# Mutations in a minibinder against FliW

The starting design was a 68-residue minibinder that set its third strand and its helix against the flagellar assembly factor FliW from Actinomycetes. All structures and binding outcomes described here were computed, and none was measured.

Target sequence: MSIRTASRPIESTMTDPSLGLPTITMAVPMAGFPAHRDFVLVRLNDDGLLYALTSVDNPELRFLVAPPEPFFPDYAPEIENAVFAALNTTDPDRVLLLTVITAGENETTANLLAPIVVDRDTMRAMQVVLNGSGFPVRAIMNRSF

Starting binder sequence: MITIYVDIERVDGGVYSIYIEIYDDDDDDDEYELNYAVNLVTKDPEIVKKIAQEAVEDLERIVKEYEQ

Predicted complex (target, then binder):
Amino acid sequence: MSIRTASRPIESTMTDPSLGLPTITMAVPMAGFPAHRDFVLVRLNDDGLLYALTSVDNPELRFLVAPPEPFFPDYAPEIENAVFAALNTTDPDRVLLLTVITAGENETTANLLAPIVVDRDTMRAMQVVLNGSGFPVRAIMNRSF
Amino acid sequence: MITIYVDIERVDGGVYSIYIEIYDDDDDDDEYELNYAVNLVTKDPEIVKKIAQEAVEDLERIVKEYEQ
């Protein structure tokens, strides 16, 4: 395990939802959505824990995402070097993670099996399926303080 | 057998969420599972239907690639 993952630094840029947020460009489109490459990350709460990844091409299409670390502090997936190559990442320590959120009637879950890997220097990203890892697709998001 | 599972749910506020998952529904130890938990928030049911149909078409292409 030679590559560390980071899920934190977006907080420093998310102080006002009305401010221009960075545009994330998908180096590999999300599965099922090949026509959507550019997204705006919009903060949804004051804690910086929930965001909308909103398509530039269609603002009605948005993914609910969250950094996993506040909810799953032990989540430390191994990211293969092929991912960093696809993102043209020069410093793996500058990579952060977002997880897709499902907000149900009684519970909110995070997809820990397929995180979105973001290069915070270039704002290029891709969703990576961690086949064989055993991470759950529907991890319940506890309100751990 | 690879299954594409789609669940469309209307959540509070009158918006829709589309959950899409691809998994091997066979109960074996070396299961292959391609899981995309994708959540969309939109208010228009016709947009939801169109997006879901387009997503399934792309996912079927992806499944063919994995089956090679």

On the binder's strand, Val41 formed a backbone hydrogen bond with target Arg62, while Val38 and Leu40 lay against target Phe33 and Phe63. The helix covered the target loop from Ala31 to Pro34.

## Glutamate in place of Asn39, methionine in place of Leu40

Bearing these mutations, the binder was predicted to bind more strongly. The pose shifted, and strand position 39 left target Val100 and Thr102 to form a backbone hydrogen bond and a salt bridge with target Arg62. Binder Met40 lay against target Glu60 and Leu61, while binder Tyr36 reached target Phe33 and Phe63. Both mutations were kept, though neither could be credited alone.

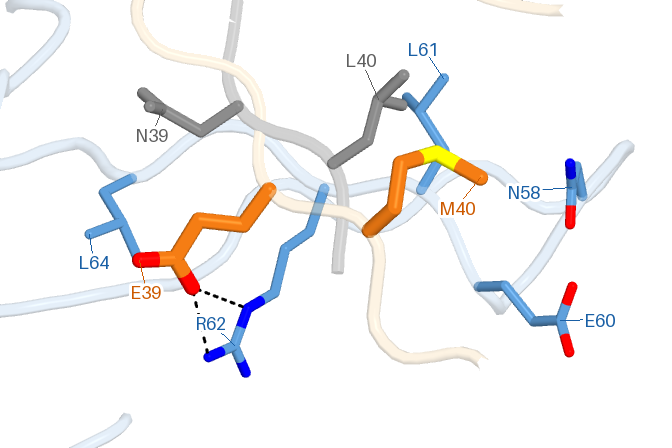
Glu39 and Met40 (orange) with the old side chains (gray) overlaid on the new pose, near target Glu60, Leu61, Arg62 and Leu64 (blue). Throughout, dashed lines are the polar contacts of just the one model drawn; the description keeps to bonds found in a majority of the models.

## Isoleucine in place of Leu59

Computed affinity was on par with the best design so far. Either hydrophobic side chain covered target Ala31 and Gly32 from the helix, and leucine stayed.

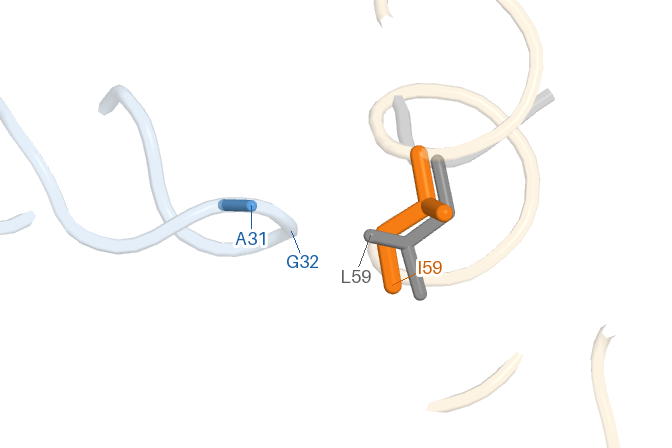
Isoleucine in place of Leu59, with target Ala31 and Gly32.

## Proline in place of Tyr36, arginine in place of Glu39, asparagine in place of Asp58

This variant was predicted to bind far worse and was dropped. It could not be placed reliably, leaving its contacts unknown. Proline may have disrupted the strand and removed an aromatic anchor, arginine may have repelled target Arg62, and asparagine may have weakened the helix's hydrogen bond to target Gly32.

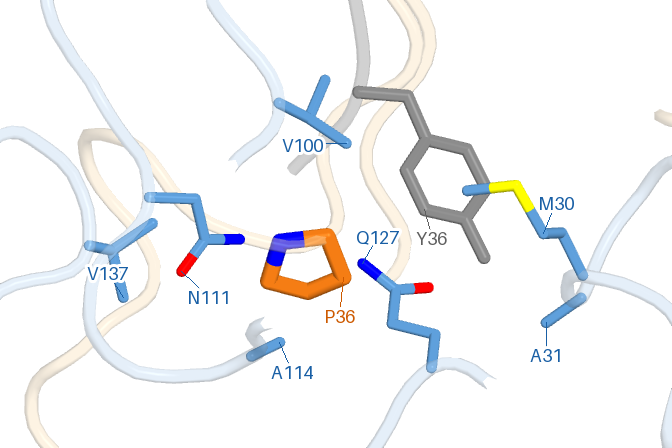
Proline in place of Tyr36, overlaid on the earlier pose, with target residues including Met30, Ala31, Val100 and Gln127.

## Glutamate in place of Asn35

On its own, this mutation favored predicted binding and was kept. The strand residue remained beside target Asn111 and Val137 and added a salt bridge with target Arg138. That charge pairing probably outweighed binder Tyr36's reduced contact with target Ala31 and Gln127.

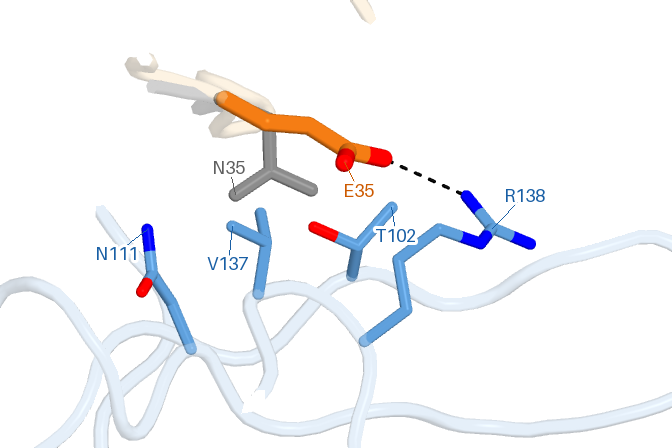
Glutamate in place of Asn35, with target Asn111, Val137 and Arg138.

## Tryptophan in place of Ile62

The predicted outcome was a loss of affinity, so isoleucine stayed. Both residues touched target Ala31 from the helix, and binder Tyr66 gained a hydrogen bond to target Asn131. These contacts did not explain the loss.

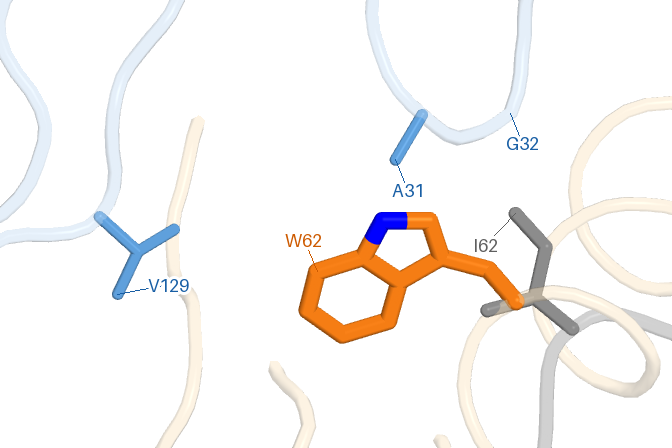
Tryptophan in place of Ile62, with target Ala31, Gly32 and Val129.

## Aspartate in place of Glu39, methionine in place of Ile51

With these mutations, the modelled complex weakened greatly, and both were discarded. No dependable pose emerged. The shorter aspartate may have reached target Arg62 poorly, but replacing helix residue Ile51, which had grazed target Phe33, Asn58 and Leu61, could also have contributed.

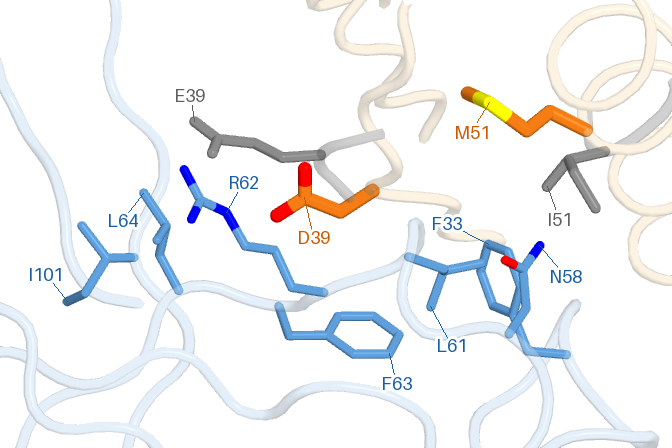
Binder Asp39 and Met51 overlaid on the earlier pose, with target Phe33, Leu61, Arg62 and Leu64.

## Tryptophan in place of Glu39

Bearing this mutation, the binder was predicted to bind far less strongly, and glutamate stayed. The variant's placement was uncertain. A bulky, neutral ring cannot form the salt bridge with target Arg62, which suggested that glutamate's charge, shape or both mattered here.

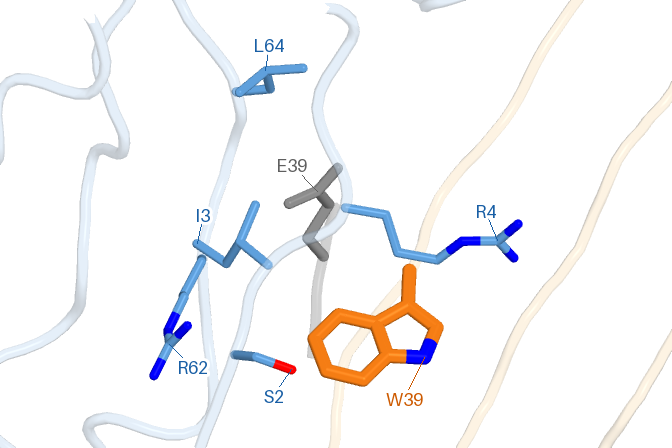
Tryptophan in place of Glu39, with target Ser2, Ile3, Arg4, Arg62 and Leu64.

## Lysine in place of Ile47

Computed affinity improved over the best design so far, and lysine was kept. Isoleucine had only brushed target Glu60 from the helix, whereas lysine formed a salt bridge with it. The complementary charge apparently more than offset binder Thr42's lost hydrogen bond to the same glutamate.

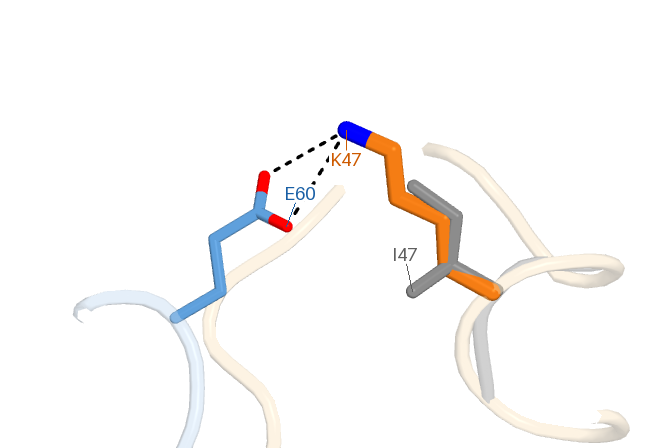
Lysine in place of Ile47, with target Glu60.

## Leucine in place of Val15, threonine in place of Asp27, alanine in place of Val38

This variant was predicted to bind better, and all three mutations were carried forward. Binder Ala38 still met target Phe33 and Phe63 but lost target Leu61. The pose shifted, moving binder Tyr36 from target Phe33 to Met30 and Gln127. The smaller alanine may have let the strand resettle, although its effect was not isolated. Binder Leu15 only grazed target Arg62, and loop position 27 made no lasting contact.

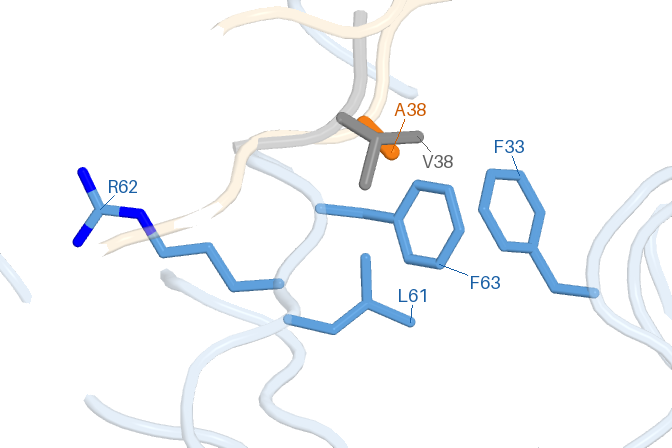
Alanine in place of Val38, with target Phe33, Leu61, Arg62 and Phe63.

## Aspartate in place of Glu21, asparagine in place of Glu35 and Glu39

Together, these mutations disfavored predicted binding and were dropped. The asparagines preserved the backbone hydrogen bonds but lost the salt bridges with target Arg138 and Arg62. A new bridge from binder Asp21 to target Arg138 apparently did not compensate.

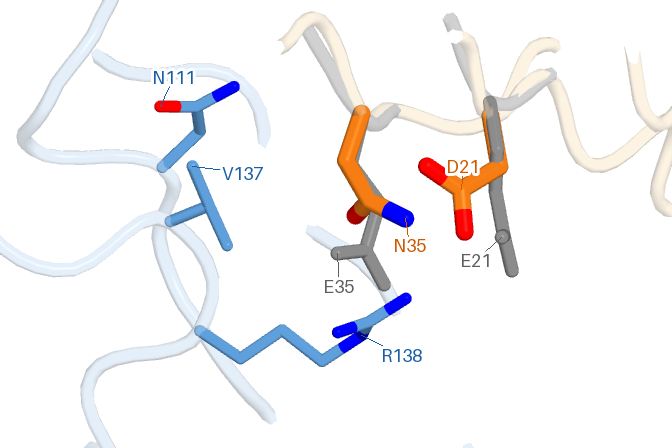
Binder Asn35 and Asp21, with target Asn111, Val137 and Arg138.

## Lysine in place of Glu67

The predicted outcome was essentially unchanged affinity. Neither residue at this end of the helix made steady contact with FliW, and glutamate stayed.

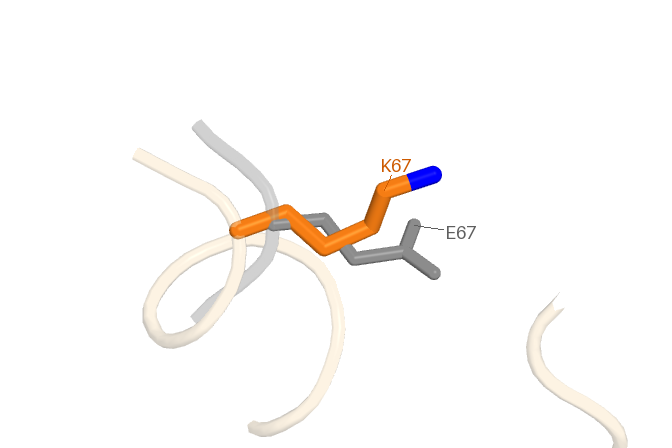
Lysine in place of Glu67, with no target residue near enough to show.

## Serine in place of Asp12, asparagine in place of Asp58

Owing to this pair, the modelled complex weakened greatly, and neither mutation was kept. Binder position 12 remained off the interface, and binder Asn58 retained aspartate's contacts with target Gly32 and Pro34. Elsewhere, binder Tyr36 exchanged target Met30 and Gln127 for Phe33. A charged aspartate may accept the hydrogen bond from the Gly32 backbone more strongly, but the contacts did not clearly explain so large a loss.

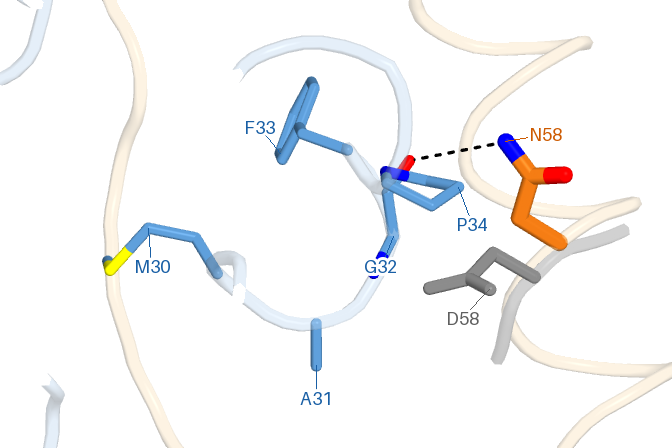
Asparagine in place of Asp58, with the target loop from Met30 to Pro34.

## Arginine in place of Ser17, leucine in place of Val56

Bearing these mutations, the binder was predicted to bind more strongly, and both were kept. The long arginine reached from the second strand to hydrogen-bond with the backbone of target Ala103, where serine had made no steady contact. Binder Tyr32 also met target Val129. Helix position 56 stayed off the interface, though an indirect contribution remained possible.

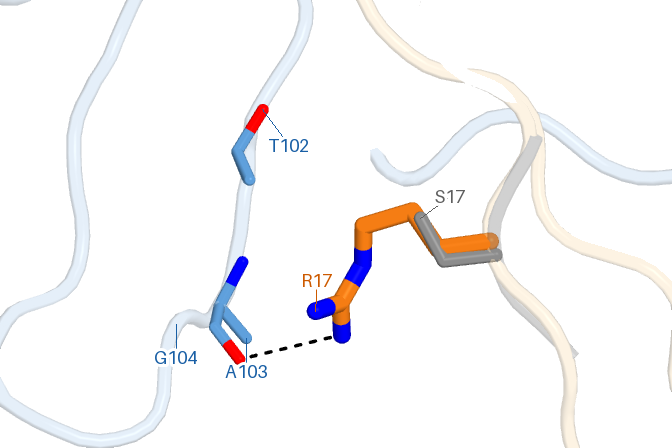
Arginine in place of Ser17, with target Thr102, Ala103 and Gly104.

## Aspartate in place of Glu35

Computed affinity was about level with the best design so far, and glutamate stayed. Aspartate preserved the contacts with target Asn111 and Val137 and the salt bridge with target Arg138, suggesting that charge mattered more than length here.

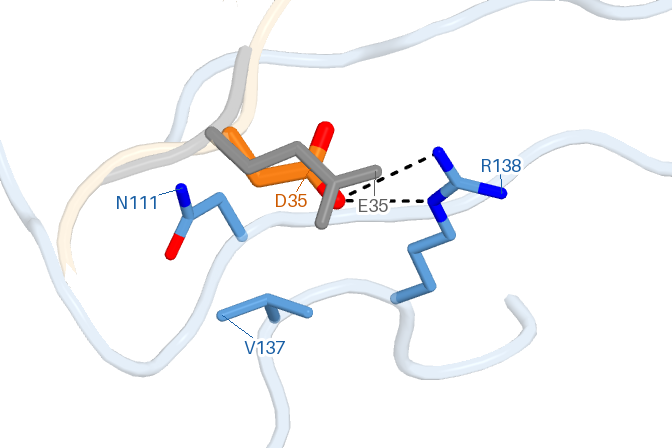
Aspartate in place of Glu35, with target Asn111, Val137 and Arg138.

## Leucine in place of Val41

This variant was predicted to bind worse and was dropped. Leucine kept the backbone hydrogen bond with target Glu60 and the contact with target Arg62, and also leaned against Glu60. The contacts offered no explanation, though valine's greater preference for strands may have mattered.

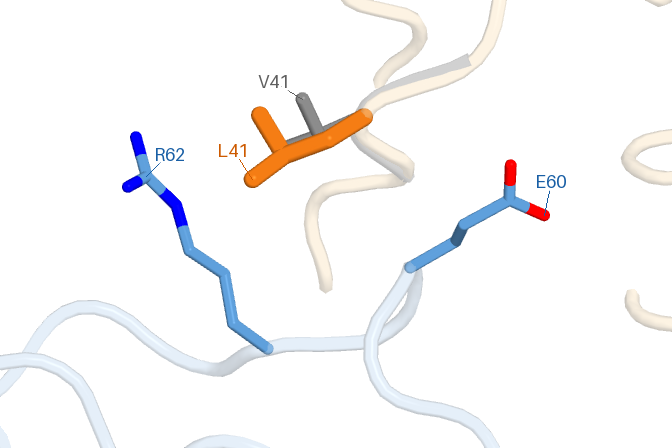
Leucine in place of Val41, with target Glu60 and Arg62.

## Leucine in place of Ile20

On its own, this mutation appeared neutral for predicted binding. Both hydrophobic residues reached target Phe33 from the second strand, and isoleucine stayed.

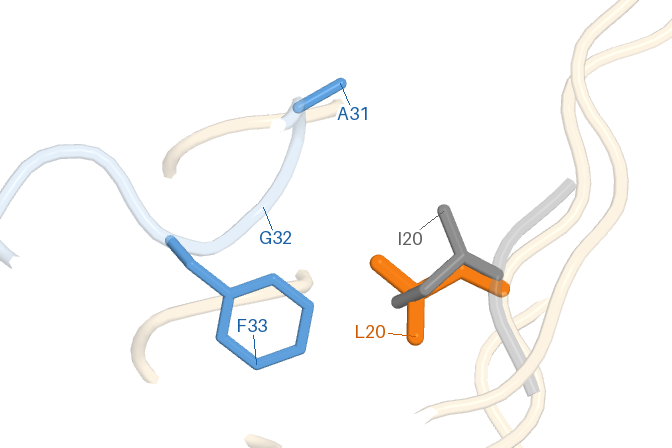
Leucine in place of Ile20, with target Ala31, Gly32 and Phe33.

## Isoleucine in place of Pro45

The predicted outcome was little change in affinity. This helix position had no steady contact with FliW before or after, and proline stayed.

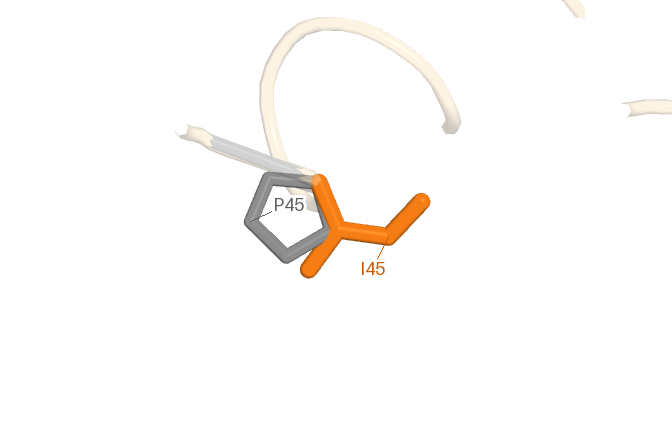
Isoleucine in place of Pro45, with no target residue near enough to show.

## The final design and what the predictions favor

The best design overall was the variant that introduced Arg17 and Leu56. It also carried Leu15, Thr27, Glu35, Ala38, Glu39, Met40 and Lys47, and was predicted to bind far better than the starting design, with a confidently modelled interface.

Final binder sequence: MITIYVDIERVDGGLYRIYIEIYDDDTDDDEYELEYAAEMVTKDPEKVKKIAQEALEDLERIVKEYEQ

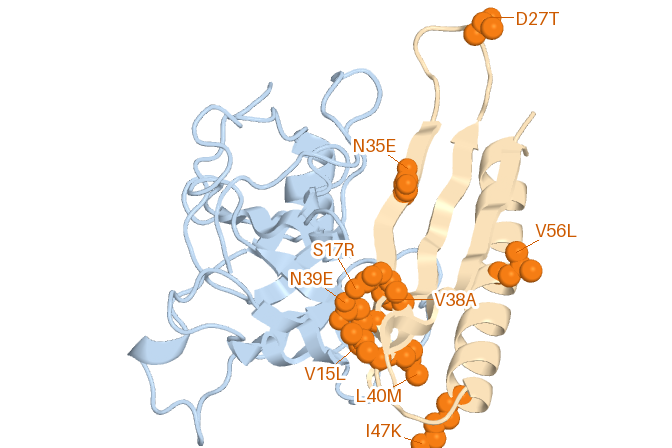
The final complex, with FliW in pale blue, the binder in pale orange and the mutated side chains as orange spheres.

The predictions favored a binder strand paired through positions 39 and 41 with the backbone of target Arg62 and Glu60, supported by complementary charges. These were glutamate at binder position 39 for target Arg62, either acidic residue at 35 for target Arg138, and lysine at 47 for target Glu60.

Between these charges, binder Tyr36, Ala38 and Met40 covered a hydrophobic surface that included target Phe33, Leu61 and Phe63. Aliphatic residues at binder positions 20, 51, 59 and 62 met the target's Ala31 to Phe33 loop, with leucine and isoleucine interchangeable at 20 and 59. Binder Asp58 and Arg17 hydrogen-bonded to the target backbone. The preferences at 17, 36, 38, 40, 51 and 58 were less certain because those positions changed only in combination.

The predictions argued against tryptophan at binder position 39 or 62, leucine at 41, and neutralizing the acidic residues at 35 and 39. More tentatively, they disfavored proline at 36, arginine or aspartate at 39, methionine at 51 and asparagine at 58.